# A minibinder against a Vibrio GFA family protein

An arginine in the middle of an arginine-rich loop is the landmark of this site on the target, a GFA family protein from Vibrio. The starting binder, a helical chain of 69 residues, reaches it from two helices.

Target sequence: MNNEYSFKASCHCGAVQIEFQSKSGELEQYGCSCSICTIRNSKMTPVPLALLQVKSGLNNLTLYQFHTMTAKHYFCKTCGIYTHHQRRSRPDQYAVNVACIHGVGK

Starting binder: SRLRRMLEDMAYRFIEQAGVKLTDREKERLFRRALRENLREIEQAGMSELELEDFFFDKMDRAVYRYLN

Computed backbone of the complex, before any changes:
């Protein structure tokens, strides 16, 4: 039986709503060690690009990039919450801020 | 060493993914600098594979950026 598990994530103000799937139902959590993530002390979970959709608020996301502009970091422009980024080391993956995921970070 | 070869592979993959045109000599020089500057932290921190990749790609990103600017 094929099981796919759906998760919802959002920023604080609710303007950005994200859905993504996990094939295992378990979310690997890690302390992202890149320079921008260490400033925020963020726990992240990796998600393939194809398994994540921004369901609403795409126009409310601010993109931040630095240095060679290879990673793409997204924040809600209204509340400032960092929701996800496209990874530098694995550009076929997003990483999602675990604190934004409904029912997991609380 | 096995760690060195793994980190060298990460460095070269980063440079290719970034689309930056560098000679082999330049790539090696940037890798050795990033390695020298970060090896102690890598050996001490006990990073998972996911954490190490994000860490060293970030350090290579900085090294390439500084070289070009």
């Amino acid at each position: 039986m094929n099981n796919e598990y759906s998760f919802k994530a959002s920023c604080h103000c609710g303007a950005v709503q994200i859905e993504f799937q996990s094939k295992s139902g378990e979310l690997e959590q890690y302390g992202c060690s890149c320079s921008i993530c260490t400033i925020r002390n963020s726990k992240m979970t990796p998600v393939p690009l194809a398994l994540l959709q921004v369901k609403s608020g795409l126009n409310n996301l601010t993109l931040y990039q630095f240095h060679t502009m290879t990673a793409k970091h997204y924040f809600c422009k209204t509340c400032g919450i960092y929701t996800h980024h496209q990874r530098r080391s694995r550009p076929d993956q997003y990483a999602v801020n675990v604190a934004c995921i409904h029912g997991v970070g609380k | 060493s096995r760690l060195r070869r793994m980190l060298e592979d990460m460095a070269y993959r980063f440079i290719e993914q970034a689309g930056v045109k560098l000679t082999d000599r330049e790539k090696e020089r940037l890798f050795r600098r990033a390695l020298r500057e970060n090896l102690r932290e890598i050996e001490q921190a006990g990073m998972s594979e996911l954490e190490l990749e994000d860490f060293f790609f970030d350090k290579m990103d900085r090294a390439v950026y500084r070289y070009l600017n």

That arginine is the target's R88, flanked by R87, S89, R90 and P91. The site also takes in Y30 through S35 and a loop bearing H67, T68 and T70. The binder's third helix supplies most contacts, helped by F14 and Q17 on its first. All structures and outcomes here are computed predictions, not measurements.

## Trial 1: E51Q + D54E

The E51Q + D54E variant is predicted to bind more strongly than the starting design. On the third helix, Q51 trades contact with the target's Y30 for a hydrogen bond to the G31 backbone. The longer E54 also lets go of Y30 but keeps its R87 salt bridge and S89 hydrogen bond, while the binder's E53 now reaches R87 and S89. Both swaps carry forward, their separate shares unknown.

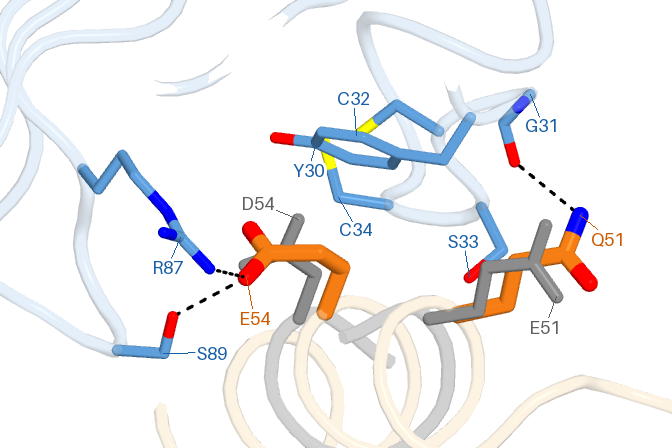
D54E and E51Q near the target's G31, R87 and S89, with old side chains gray, new ones orange and target residues blue. Throughout, dashed lines are the polar contacts of just the one model drawn; the text goes by what most predictions agree on, which may be fewer bonds.

## Trial 2: L50I + R62Y

L50I + R62Y shows improved binding in the model. I50 still lies against the target's Y30 and Y62 against H67, while the binder's D58 settles against R88. Shedding a positive charge near an arginine-rich surface may help, though neither swap is isolated. Both join the running best.

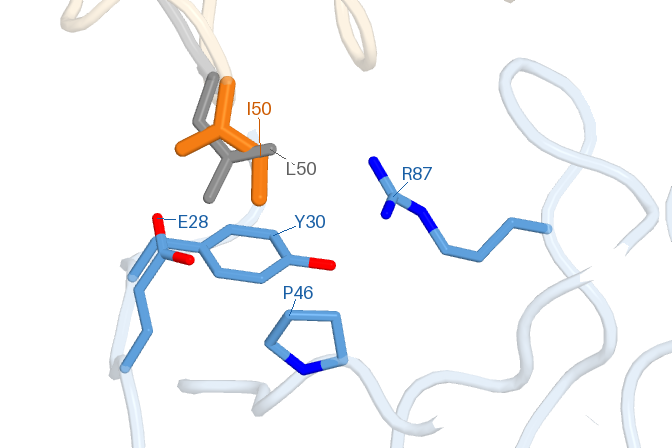
L50I beside the target's Y30 and R87.

## Trial 3: F57W

My reading of the prediction is that F57W weakens binding. Tryptophan covers the target's R88 and S89 as phenylalanine does, and the binder's I50 picks up R87. The contacts don't explain the loss; perhaps the larger ring fits less well.

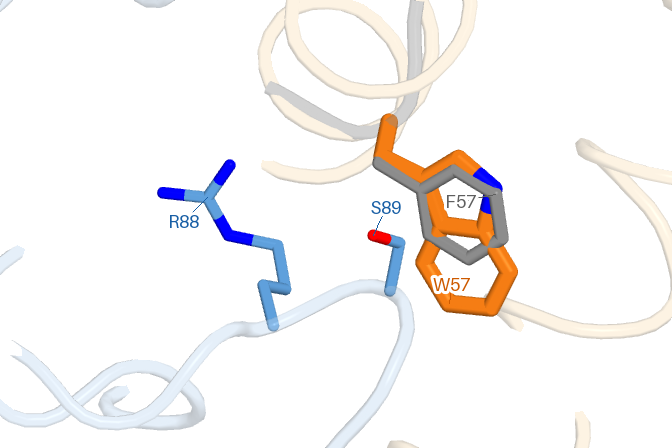
F57W with the target's R88 and S89.

## Trial 4: R13T + Y65D

For R13T + Y65D, computed binding is weaker than that of the running best. On the first helix, T13 removes a positive charge near the target's R90 and makes no lasting contact. D65 still touches H67, but with far less surface than a tyrosine ring offers, which may be the cost.

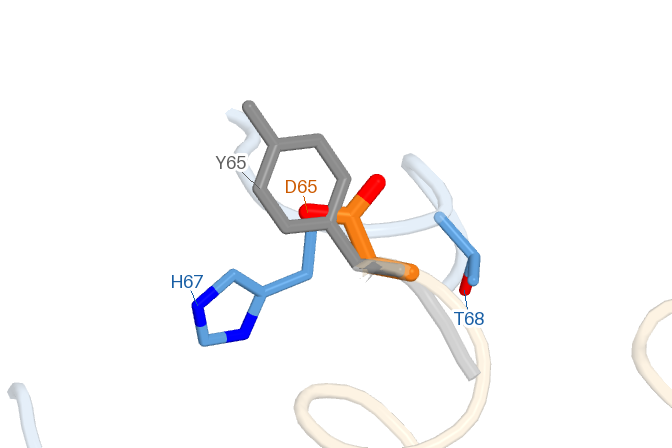
Y65D near the target's H67 and T68.

## Trial 5: I50F

The I50F variant shows reduced predicted binding. The ring keeps the target's Y30 and also reaches R87, so an added contact is no guarantee of improvement. The position may prefer a more compact side chain.

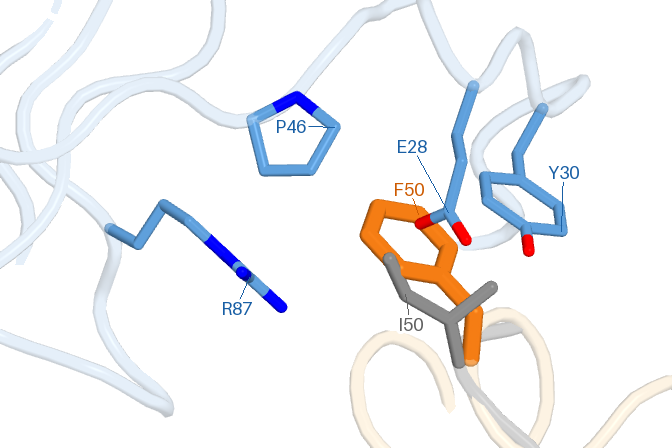
I50F between the target's Y30 and R87.

## Trial 6: R13K

Going by the model, R13K leaves binding about unchanged. Lysine drops the close approach to the target's R90 and finds no other partner. That apparent repulsion seems to matter little, which points tentatively to Y65D as the liability in trial 4.

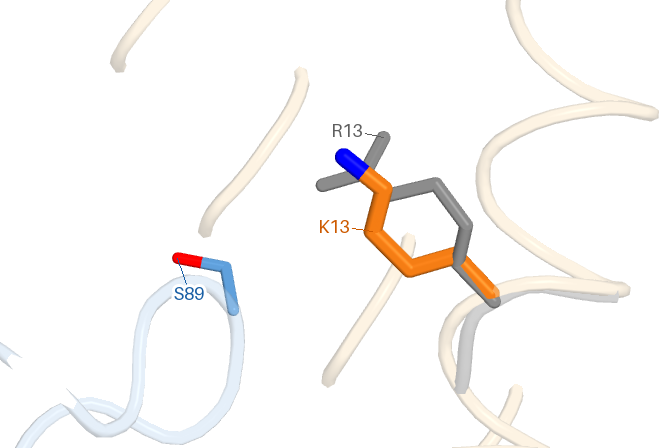
R13K near the target's S89.

## Trial 7: D58T

With D58T, binding is predicted to be weaker than the running best's. The binder's D58 hydrogen-bonds to both the side chain and backbone of the target's S35 and forms a salt bridge with R88. Threonine touches C34 and hydrogen-bonds to R88, but loses S35 and the charge pairing, a likely reason for the drop.

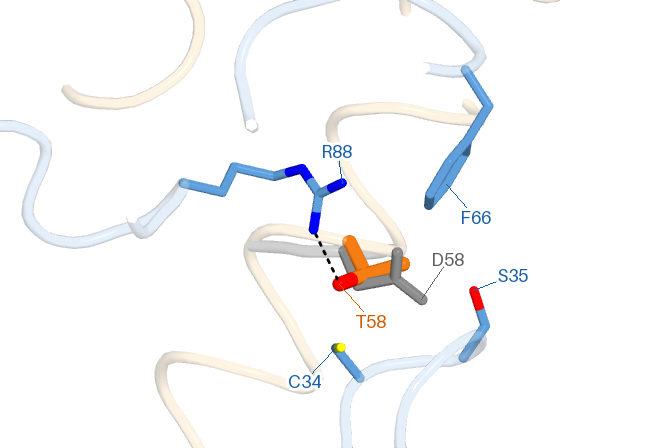
D58T among the target's C34, S35 and R88.

## Trial 8: Q51S + F57H

Q51S + F57H shows sharply reduced binding in the prediction. S51 keeps the hydrogen bond to the target's G31, but binder positions 51 and 55 both lose their backbone hydrogen bonds to S33. H57 still meets R88 and S89, with a smaller, more polar ring. Either swap could be responsible.

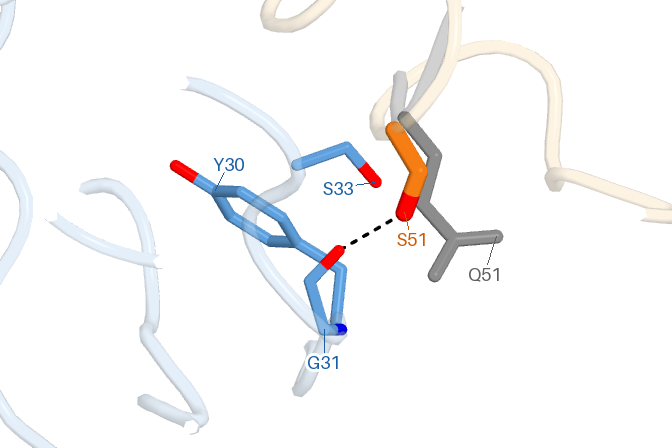
Q51S beside the target's G31 and S33.

## Trial 9: E54D + F55W

I expect from the model that E54D + F55W weakens binding. D54 regains the target's Y30 but leaves C32, and the binder's E53 loses its R87 salt bridge. W55 keeps the backbone bond to S33, and the binder's Q17 gains a hydrogen bond to the R88 backbone. As in trial 1, glutamate at 54 goes with better charge pairing, though tryptophan may share the blame.

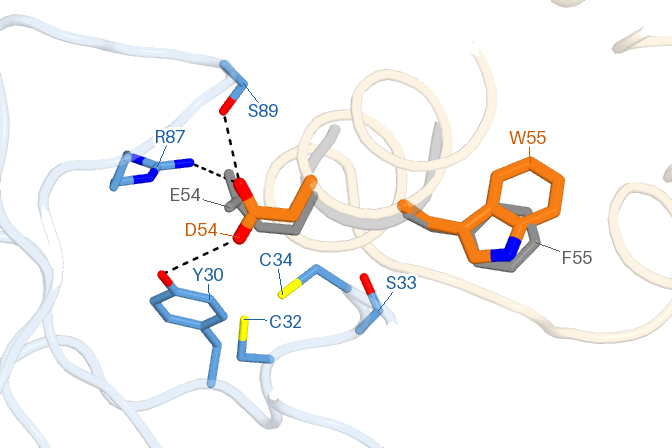
E54D and F55W near the target's C32, S33 and R87.

## Trial 10: Q17I

For Q17I, modelled binding is stronger than that of the running best. Both side chains reach from the first helix to the target's P91, and isoleucine plausibly suits the nonpolar proline ring better than an amide does. The binder's D61 slips off H67, but the swap carries forward.

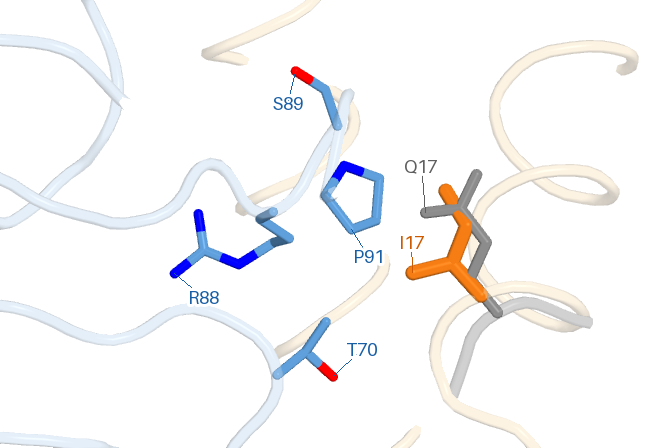
Q17I beside the target's P91.

## Trial 11: E53L + E54M

The E53L + E54M variant shows greatly reduced predicted binding. The model cannot place it reliably, so there are no new contacts to read. The swaps remove the binder glutamates that pair with the target's R87 and R90, and hydrophobic side chains cannot replace those charges.

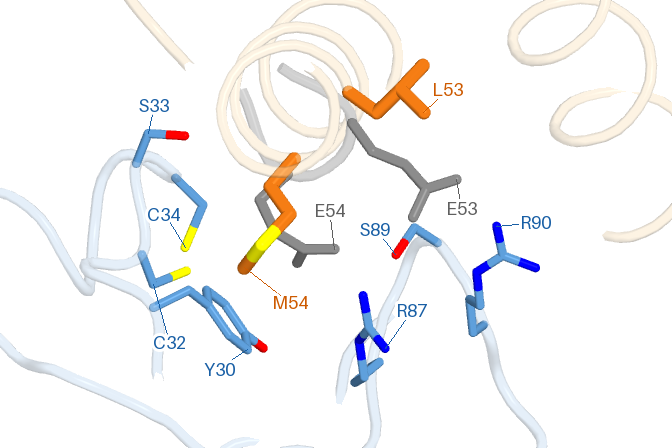
E54M and E53L, laid onto the earlier design's pose, near the target's R87, S89 and R90.

## Trial 12: F57L

The prediction suggests that F57L weakens binding. Leucine retains the target's S89 but loses R88, despite small gains elsewhere. With tryptophan also worse, phenylalanine seems the best match in size and shape for this part of the loop.

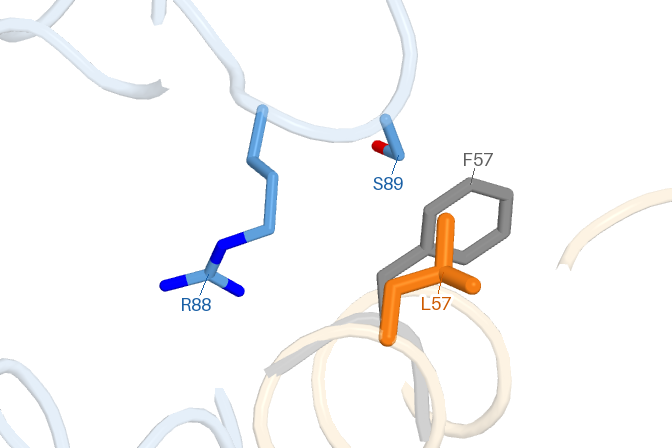
F57L with the target's R88 and S89.

## Trial 13: E53Q + E54Q

Computed binding for E53Q + E54Q is far weaker than the running best's. The glutamines still touch the target, Q53 at S89 and Q54 at Y30 and C32. But the salt bridges to R87 and R90 vanish, as does the S89 hydrogen bond, and the binder's F57 leaves R88. Since the swaps nearly preserve shape, charge is probably what this pair contributes.

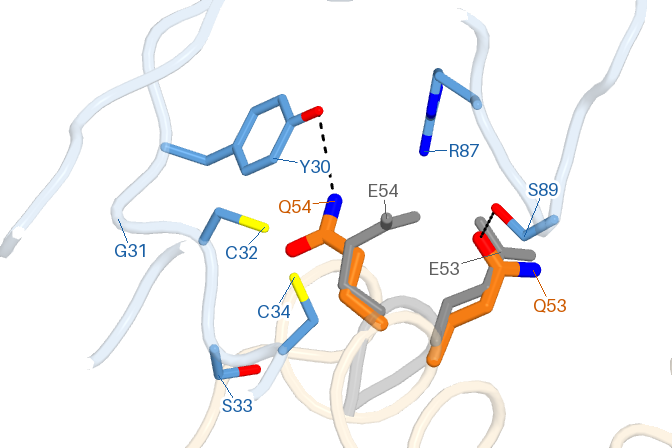
E54Q and E53Q near the target's C32, R87 and S89.

## Trial 14: I17Y + Q51K

I17Y + Q51K shows reduced binding in the model. Y17 still meets the target's P91. K51 keeps the backbone bond to S33 but loses the hydrogen bond to G31, and adds positive charge to a helix facing arginines. The effects cannot be separated.

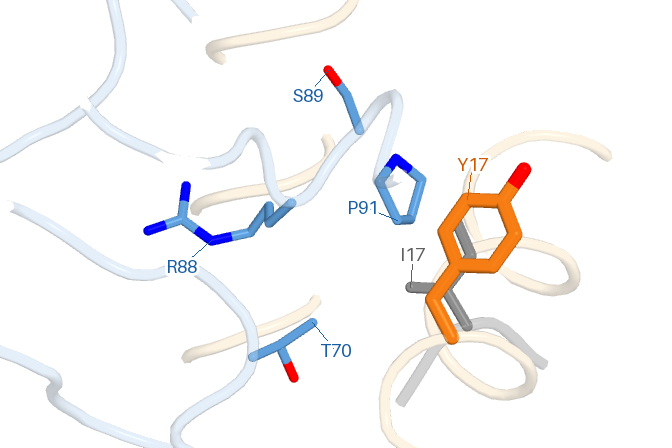
I17Y beside the target's P91.

## Trial 15: Y62M

My reading is that Y62M leaves predicted binding about unchanged. Methionine rests against the target's H67 just as tyrosine does, though the binder's E53 drifts off S89. An aromatic ring seems unnecessary here, and the running best keeps Y62.

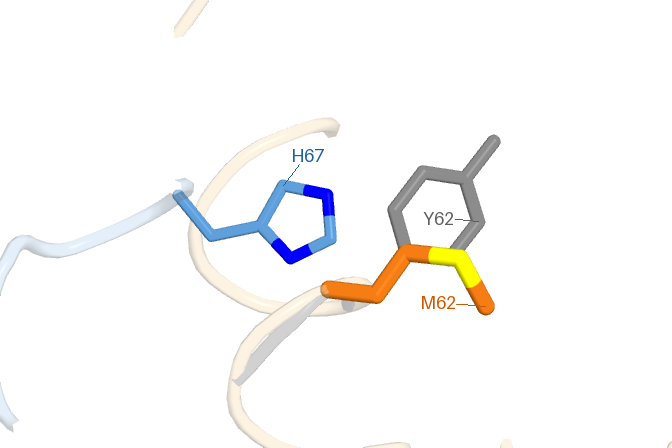
Y62M against the target's H67.

## Trial 16: F55V

With F55V, modelled binding is weaker than the running best's. Valine touches the target's S33, but binder positions 55 and 51 lose their backbone bonds to it, and E53 and D58 loosen against S89 and S35. The β-branched side chain may disturb how the helix sits.

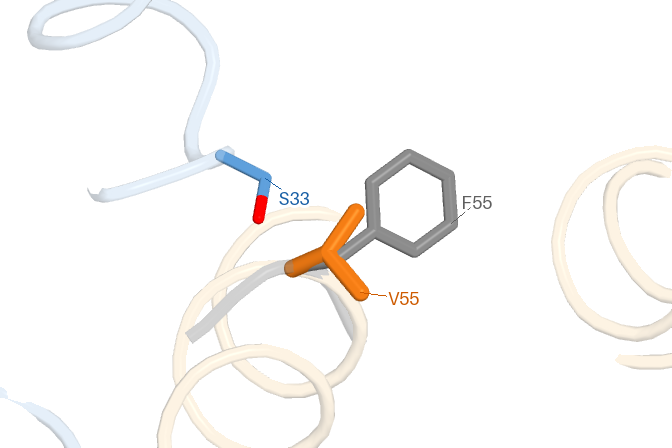
F55V next to the target's S33.

## Trial 17: D61N

The D61N variant shows essentially unchanged computed binding. Asparagine gives up the salt bridge to the target's R88 but still touches it, picks up H67, and keeps the hydrogen bonds to the side chain and backbone of T68. Those bonds appear to matter more than charge here. The running best keeps D61.

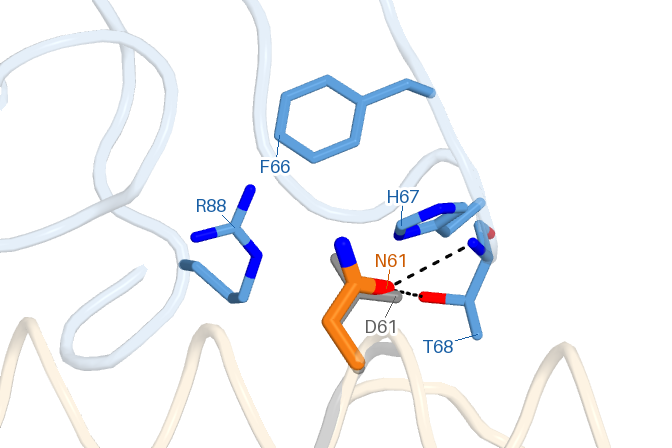
D61N among the target's H67, T68 and R88.

## Trial 18: I50V + D61L

Judging from the model, I50V + D61L weakens binding severely. No trustworthy arrangement of the complex emerges. Leucine cannot make the side-chain hydrogen bonds to the target's T68 that aspartate and asparagine share, which makes it my main suspect, although V50 also offers less surface to Y30.

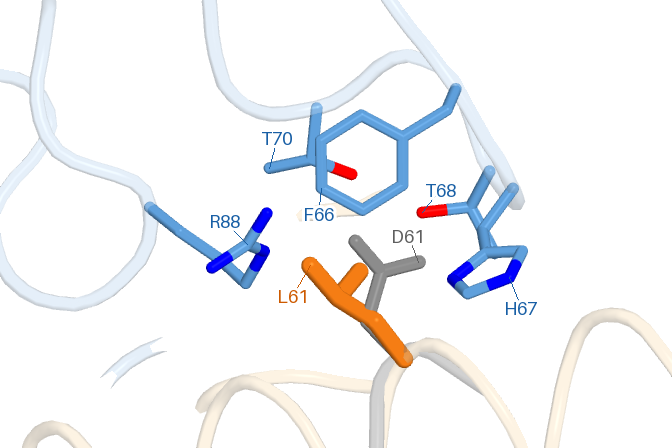
D61L, laid onto the earlier design's pose, near the target's T68 and R88.

## Trial 19: D58R

For D58R, predicted binding is far weaker than the running best's. Arginine finds the target's S33 and C34 but abandons S35 and R88, replacing a complementary charge with a like one. The disturbance spreads: the binder's Q51 loses its bonds to G31 and S33, and E54 leaves C32.

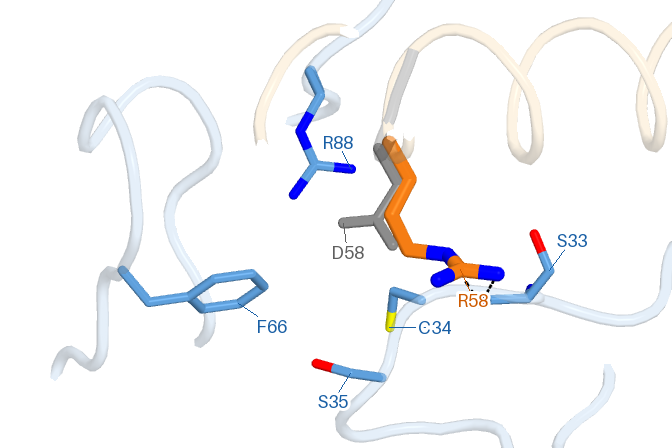
D58R near the target's S33, S35 and R88.

## What this target wants

The best design comes from trial 10. It carries Q17I + L50I + E51Q + D54E + R62Y and is predicted to bind far better than the start, with a confidently modelled interface.

Final binder: SRLRRMLEDMAYRFIEIAGVKLTDREKERLFRRALRENLREIEQAGMSEIQLEEFFFDKMDYAVYRYLN

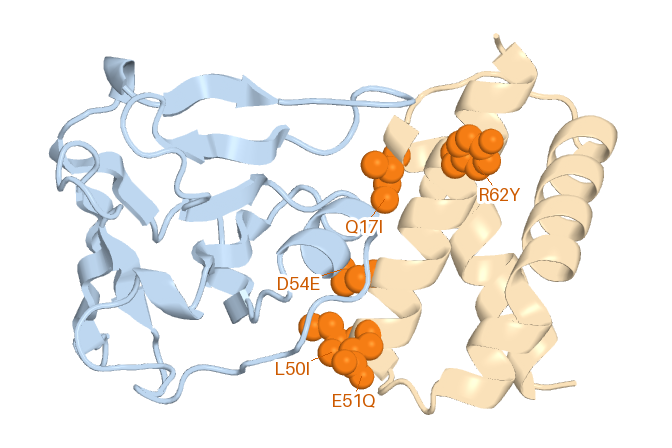
The final complex, with the target pale blue, the binder pale orange and side chains that differ from the start as orange spheres.

The predictions favor an acidic face on the binder's third helix: glutamates at 53 and 54 for the target's R87 and R90, and aspartate at 58 for S35 and R88. Position 61 takes aspartate or asparagine to hydrogen-bond with T68, and glutamine at 51 suits the G31 backbone.

Around that polar core, they favor well-fitted nonpolar side chains: isoleucine at 17 against P91 and at 50 against Y30, phenylalanine at 55 beside S33, and phenylalanine at 57 over R88 and S89. Against H67, position 62 accepts tyrosine or methionine, and tyrosine is probably worth keeping at 65. Position 13 takes arginine or lysine equally well.

They argue against neutralizing the 53–54 pair, removing or reversing the charge at 58, enlarging 50, shrinking 55, resizing 57 and, less certainly, making 61 hydrophobic.